Mutations in a minibinder against a Paenibacillus DUF3024 protein

The target is a DUF3024 domain-containing protein from Paenibacillus, possibly a single domain of it, with this sequence: MDDFTKKRIQKIMNNYTENALPEHIKSQIKVGYKIRGNNVTLFQERQAFRSDQWVQLPIAQFRLAENVWKVYWQDSKNKWHFVDDIEPSENFEAQLEIVNNGHNGVFMLY

Its site spans strands, loops and a short stretch of helix, mixing aromatic and aliphatic side chains with charged ones. The starting binder is a helical design of 76 residues: DDDDERRRRRRRIRERRKWNLAQFLEFLAEELEGMLDGGDDDDDDVEEFVEAIKVLLEMMKKAAEMMKLLEEEDDD

Binder helix 1 runs from target D84 and D85, past target W73, V106 and M108, to target F49. Helix 2 covers target I25, I29, F49 and Y110. All structures and outcomes here are computed, and none has been tested experimentally. Each step mutates the baseline, the best design so far.

Step 1 makes F27Y and K62Y. Binder F27 rests against target R46 and A48, and binder K62 against target Y110. The predicted effect is negative, and the variant cannot be placed reliably. The added hydroxyl or the new ring may fit poorly.

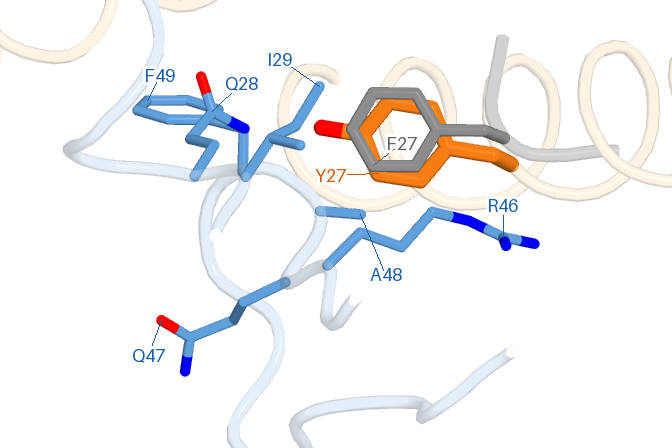
F27Y overlaid on the earlier pose near target R46 and A48, with the old side chain gray, the new one orange and target residues blue. Here and below, any dashes link polar atoms that lie close in one sampled model; the description keeps to bonds found in a majority of the models.

Step 2 combines E31W and E58L. Binder E31 hydrogen-bonds to target Q28 and the target F49 backbone, and binder E58 to target Y110. The pair is predicted to be neutral and is not kept. W31 still bonds to target Q28 and lies against target A48 and F49, while L58 meets target H24. New packing may offset the lost hydrogen bonds.

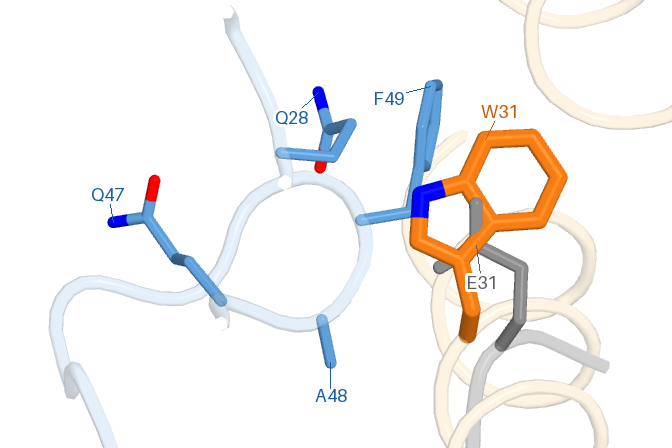
E31W with target Q28, A48 and F49.

Step 3 introduces R16A and E33G. Binder R16 contacts target W73 and V106 and bonds to the target backbone at Q74 and V106; binder E33 has no steady partner. The variant is more likely to bind, by the model, and becomes the baseline. A16 keeps both packing contacts without the hydrogen bonds, and G33 remains off the interface. A small nonpolar residue may suit this patch, although neither mutation is tested alone.

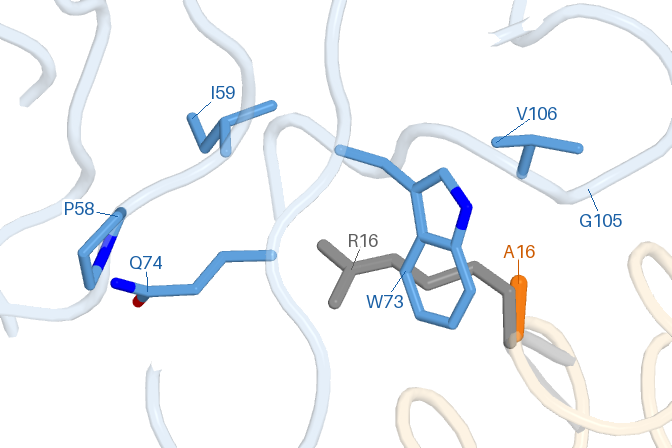
R16A with target W73, Q74 and V106.

Step 4 makes Q23M, D37N and E48A, at residues that only graze the target: the first at R46 and L57, the second at R50, the third at F49. The modelled interaction is essentially unchanged, and the baseline stays. M23 settles against target L57 and its backbone bonds to target R46, with no evident net benefit.

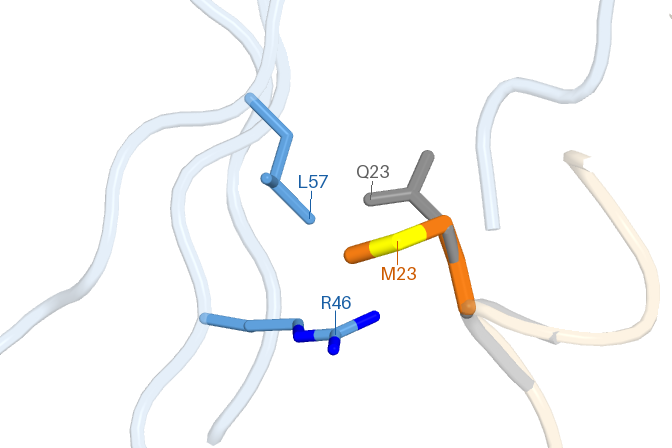
Q23M with target R46 and L57.

Step 5 pairs G34I with M59L. Binder G34 lies close to target F49 and R50, and binder M59 contacts target I29 and Y110. The predicted effect is strongly negative, with no dependable binding geometry. Isoleucine may crowd the target loop, or branched leucine may fit less well than flexible methionine.

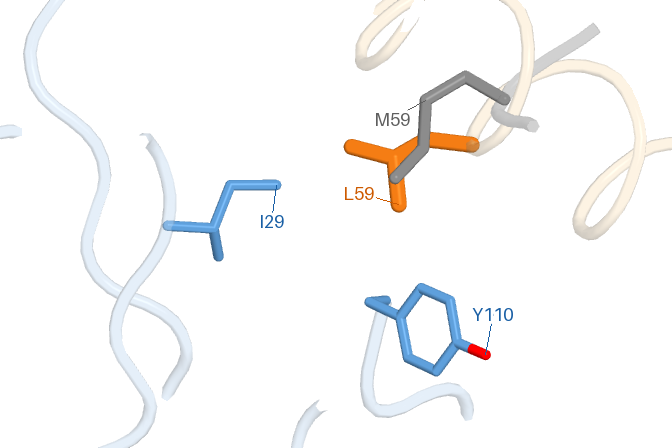
M59L with target I29 and Y110.

Step 6 makes R17F, F27A and E30D. Binder R17 bonds to the target N104 backbone and touches target G105; F27 covers target R46 and A48, which binder E30 only brushes. The set is predicted to be deleterious, and the binder's placement becomes uncertain. Loss of the ring or of the arginine's hydrogen bond could be responsible.

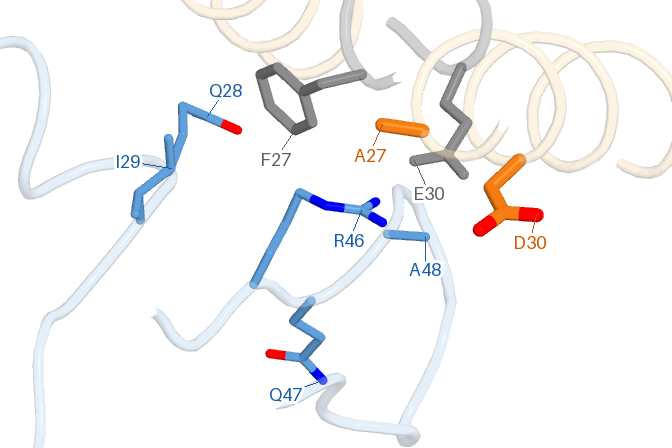
F27A and E30D with target R46 and A48.

Step 7 combines F27H and E31W, replacing the ring on target R46 and A48 and the glutamate bonded to target Q28 and F49. The variant is far less likely to bind, by the model, and has no reliable pose. Since W31 is tolerated in step 2, the smaller, more polar histidine is the likelier cause, though the backgrounds differ.

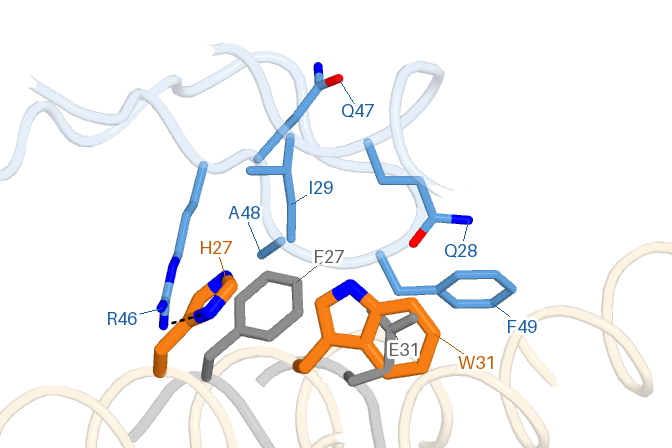
F27H and E31W with target Q28, R46, A48 and F49.

Step 8 makes M35Q alone, where the methionine lies against target F49. The mutation is predicted to be strongly deleterious, and no convincing complex emerges. Glutamine is similar in length but polar, which suggests that this target ring needs a hydrophobic partner.

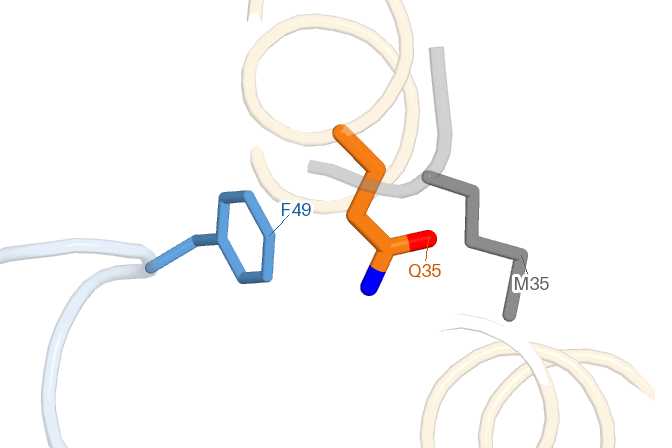
M35Q with target F49.

Step 9 makes F24I, replacing a ring that touches target M108 and Y110. The modelled interaction gets much stronger, and the mutation is carried forward. I24 retains only target M108, while binder E15 reaches target W73, near the like-charged target D75, and binder E58 reaches target I25. The smaller side chain may let both helices seat better.

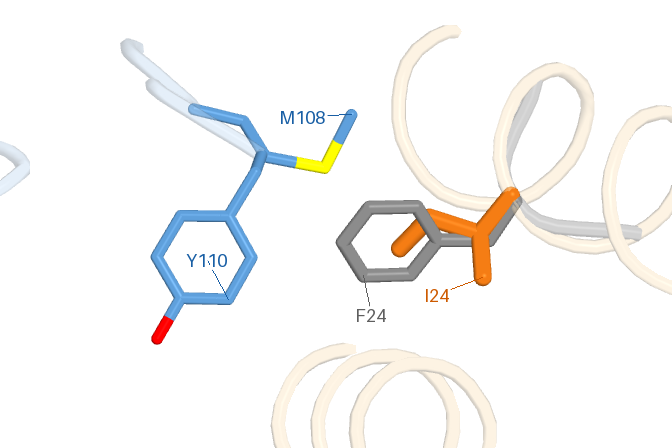
F24I with target M108 and Y110.

Step 10 introduces R12A, R17L and E26Q. Binder R17 bonds to the target N104 backbone, while binder R12 and E26 skim target W73 and R46, respectively. The predicted effect is strongly negative. L17 merely brushes target M108, and binder Q23 and E31 lose bonds to target R46 and Q28, despite some new contacts nearby. Losing the arginine's hold on the loop may shift the helix.

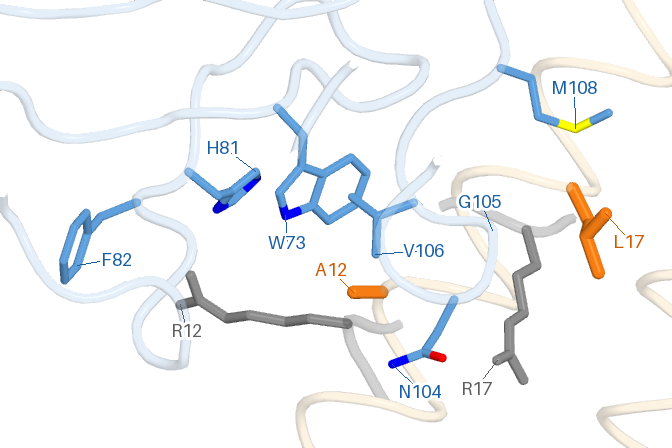
R17L and R12A with target W73, N104, G105 and M108.

Step 11 pairs Q23M with E30K. Binder Q23 now contacts target L57 and bonds through its backbone to target R46; binder E30 hardly reaches target A48. The pair is predicted to be neutral and is not adopted. M23 preserves both contacts and K30 stays peripheral, which probably explains the tolerance.

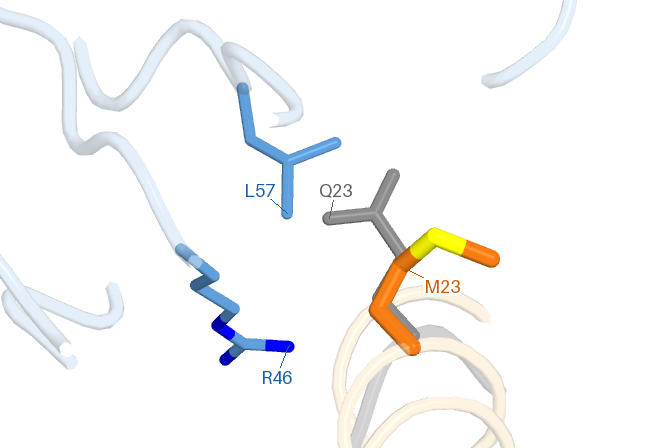
Q23M with target R46 and L57.

Step 12 makes N20W, Q23V and K62Y. Binder N20 bonds to the target backbone at G105 and V106, Q23 touches target L57, and K62 touches target Y110. The variant is much less likely to bind, by the model, and its position is unresolved. Tryptophan may be too bulky for the loop, although K62Y also appears in the unfavorable step 1.

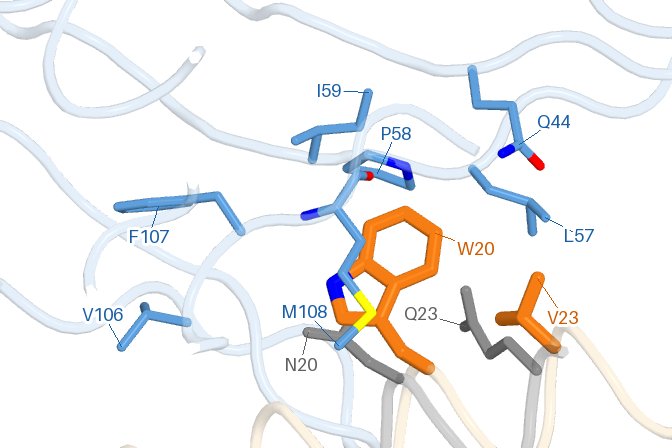
N20W and Q23V with target L57, V106 and M108.

Step 13 combines G34N and V55T. The binder G34 backbone bonds to target R50, and binder V55 sits against target I25 and Q28. The modelled interaction gets weaker. N34 engages target F49 instead, while T55 bonds to target Q28 but leaves target I25. The new polar contacts may not repay those lost.

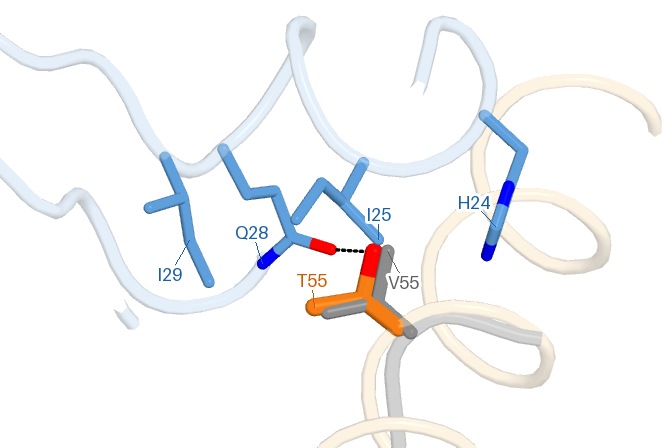
V55T with target I25 and Q28.

Step 14 makes I24R and E31Y. Binder I24 contacts target M108, and E31 bonds to target Q28 and F49. The pair is predicted to be strongly deleterious. R24 adds packing and a hydrogen bond at target Y110, which binder M59 no longer touches, and Y31 packs without either hydrogen bond. Burying a charge or losing those bonds may outweigh the gains.

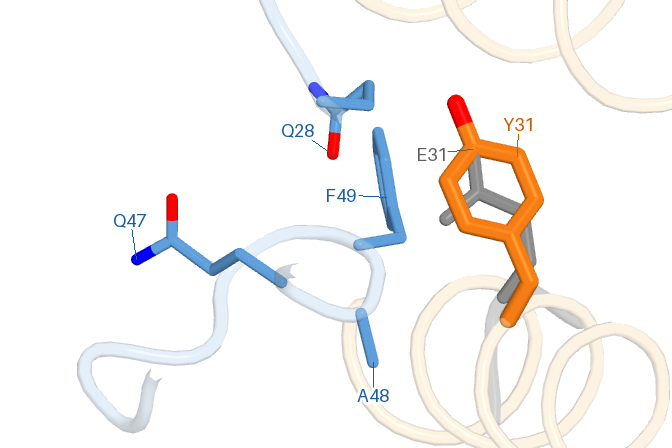
E31Y with target Q28, A48 and F49.

Step 15 introduces W19N, F27Q and G38D. Binder W19 touches target S76, F27 covers target R46 and A48, and G38 lies near target R50. The predicted effect is strongly negative, with no trustworthy pose. Every variant lacking F27 shares this uncertainty, suggesting that the ring is an anchor, though it is never changed alone.

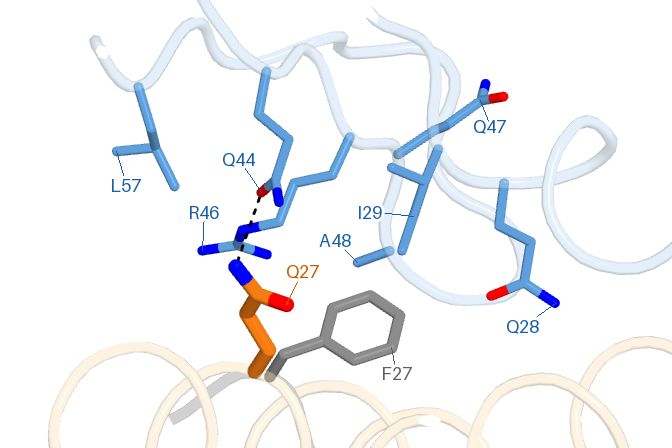
F27Q with target R46, A48 and L57.

Step 16 makes N20R, E31R and K62R. Binder N20 bonds to target G105 and V106, E31 bonds to target Q28 and F49, and K62 lies along target Y110. The modelled interaction gets much weaker. All three arginines find hydrogen bonds, but those to target G105 and F49 disappear, and binder F27 leaves target A48. The larger side chains may disturb the close fit.

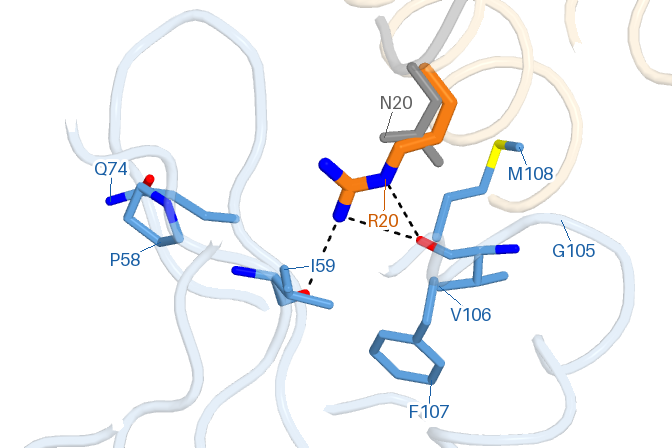
N20R with target G105, V106 and M108.

Step 17 combines W19I, N20H and G39S. Binder W19 contacts target S76, N20 bonds to target G105 and V106, and G39 has no steady partner. The set is predicted to be beneficial and is kept. I19 spreads across target W73, D75 and S76, H20 preserves both backbone bonds, and S39 grazes target R50. Binder R8 also gains a salt bridge to target D84. Broader packing with intact hydrogen bonds is a plausible reason, but no mutation is isolated.

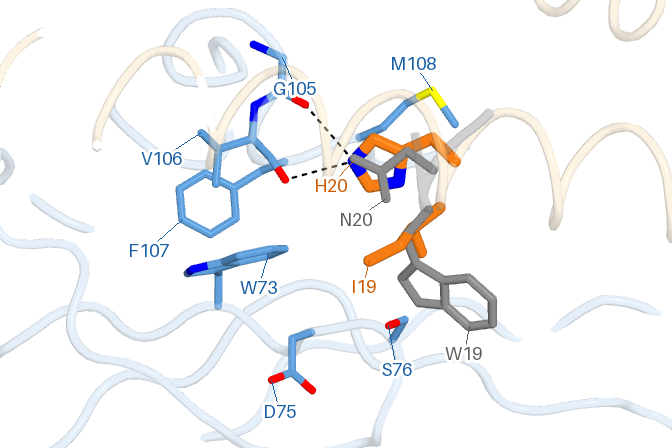
N20H and W19I with target W73, S76, G105 and V106.

The best design carries R16A, W19I, N20H, F24I, E33G and G39S. It has a confidently modelled interface and is predicted to be far more likely to bind than the start: DDDDERRRRRRRIREARKIHLAQILEFLAEELGGMLDGSDDDDDDVEEFVEAIKVLLEMMKKAAEMMKLLEEEDDD

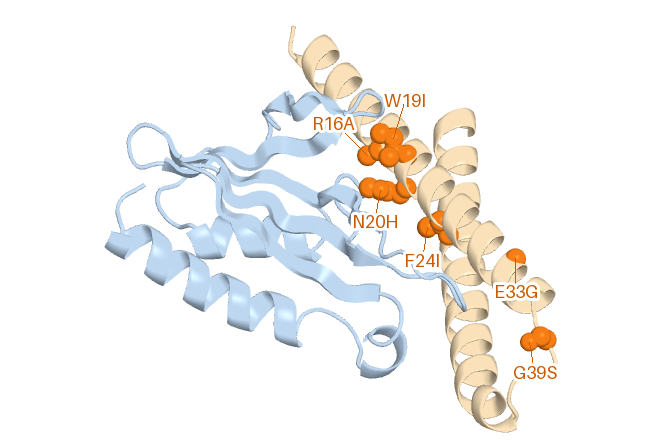
The final complex, with the target pale blue, the binder pale orange and side chains that differ from the start as orange spheres.

The predictions favor compact hydrophobic residues along binder helix 1: most clearly I24 against target M108 and, with less certainty, A16 and I19 near target W73. They favor polar groups that bond to the target backbone, namely histidine or asparagine at binder position 20 and glutamate at 31, where tryptophan is tolerated in one pairing. They also support keeping M35 against target F49, F27 over target R46 and A48, and V55, M59 and K62 along target I25, I29 and Y110. Arginines near target D84 and D85 and at binder position 17 appear worth retaining, while position 23 accepts glutamine or methionine. The clearest change to avoid is a polar replacement for M35. Combined mutations also argue against replacing F27, enlarging G34, or placing arginine at 20, 24 or 31, tryptophan at 20 or tyrosine at 62.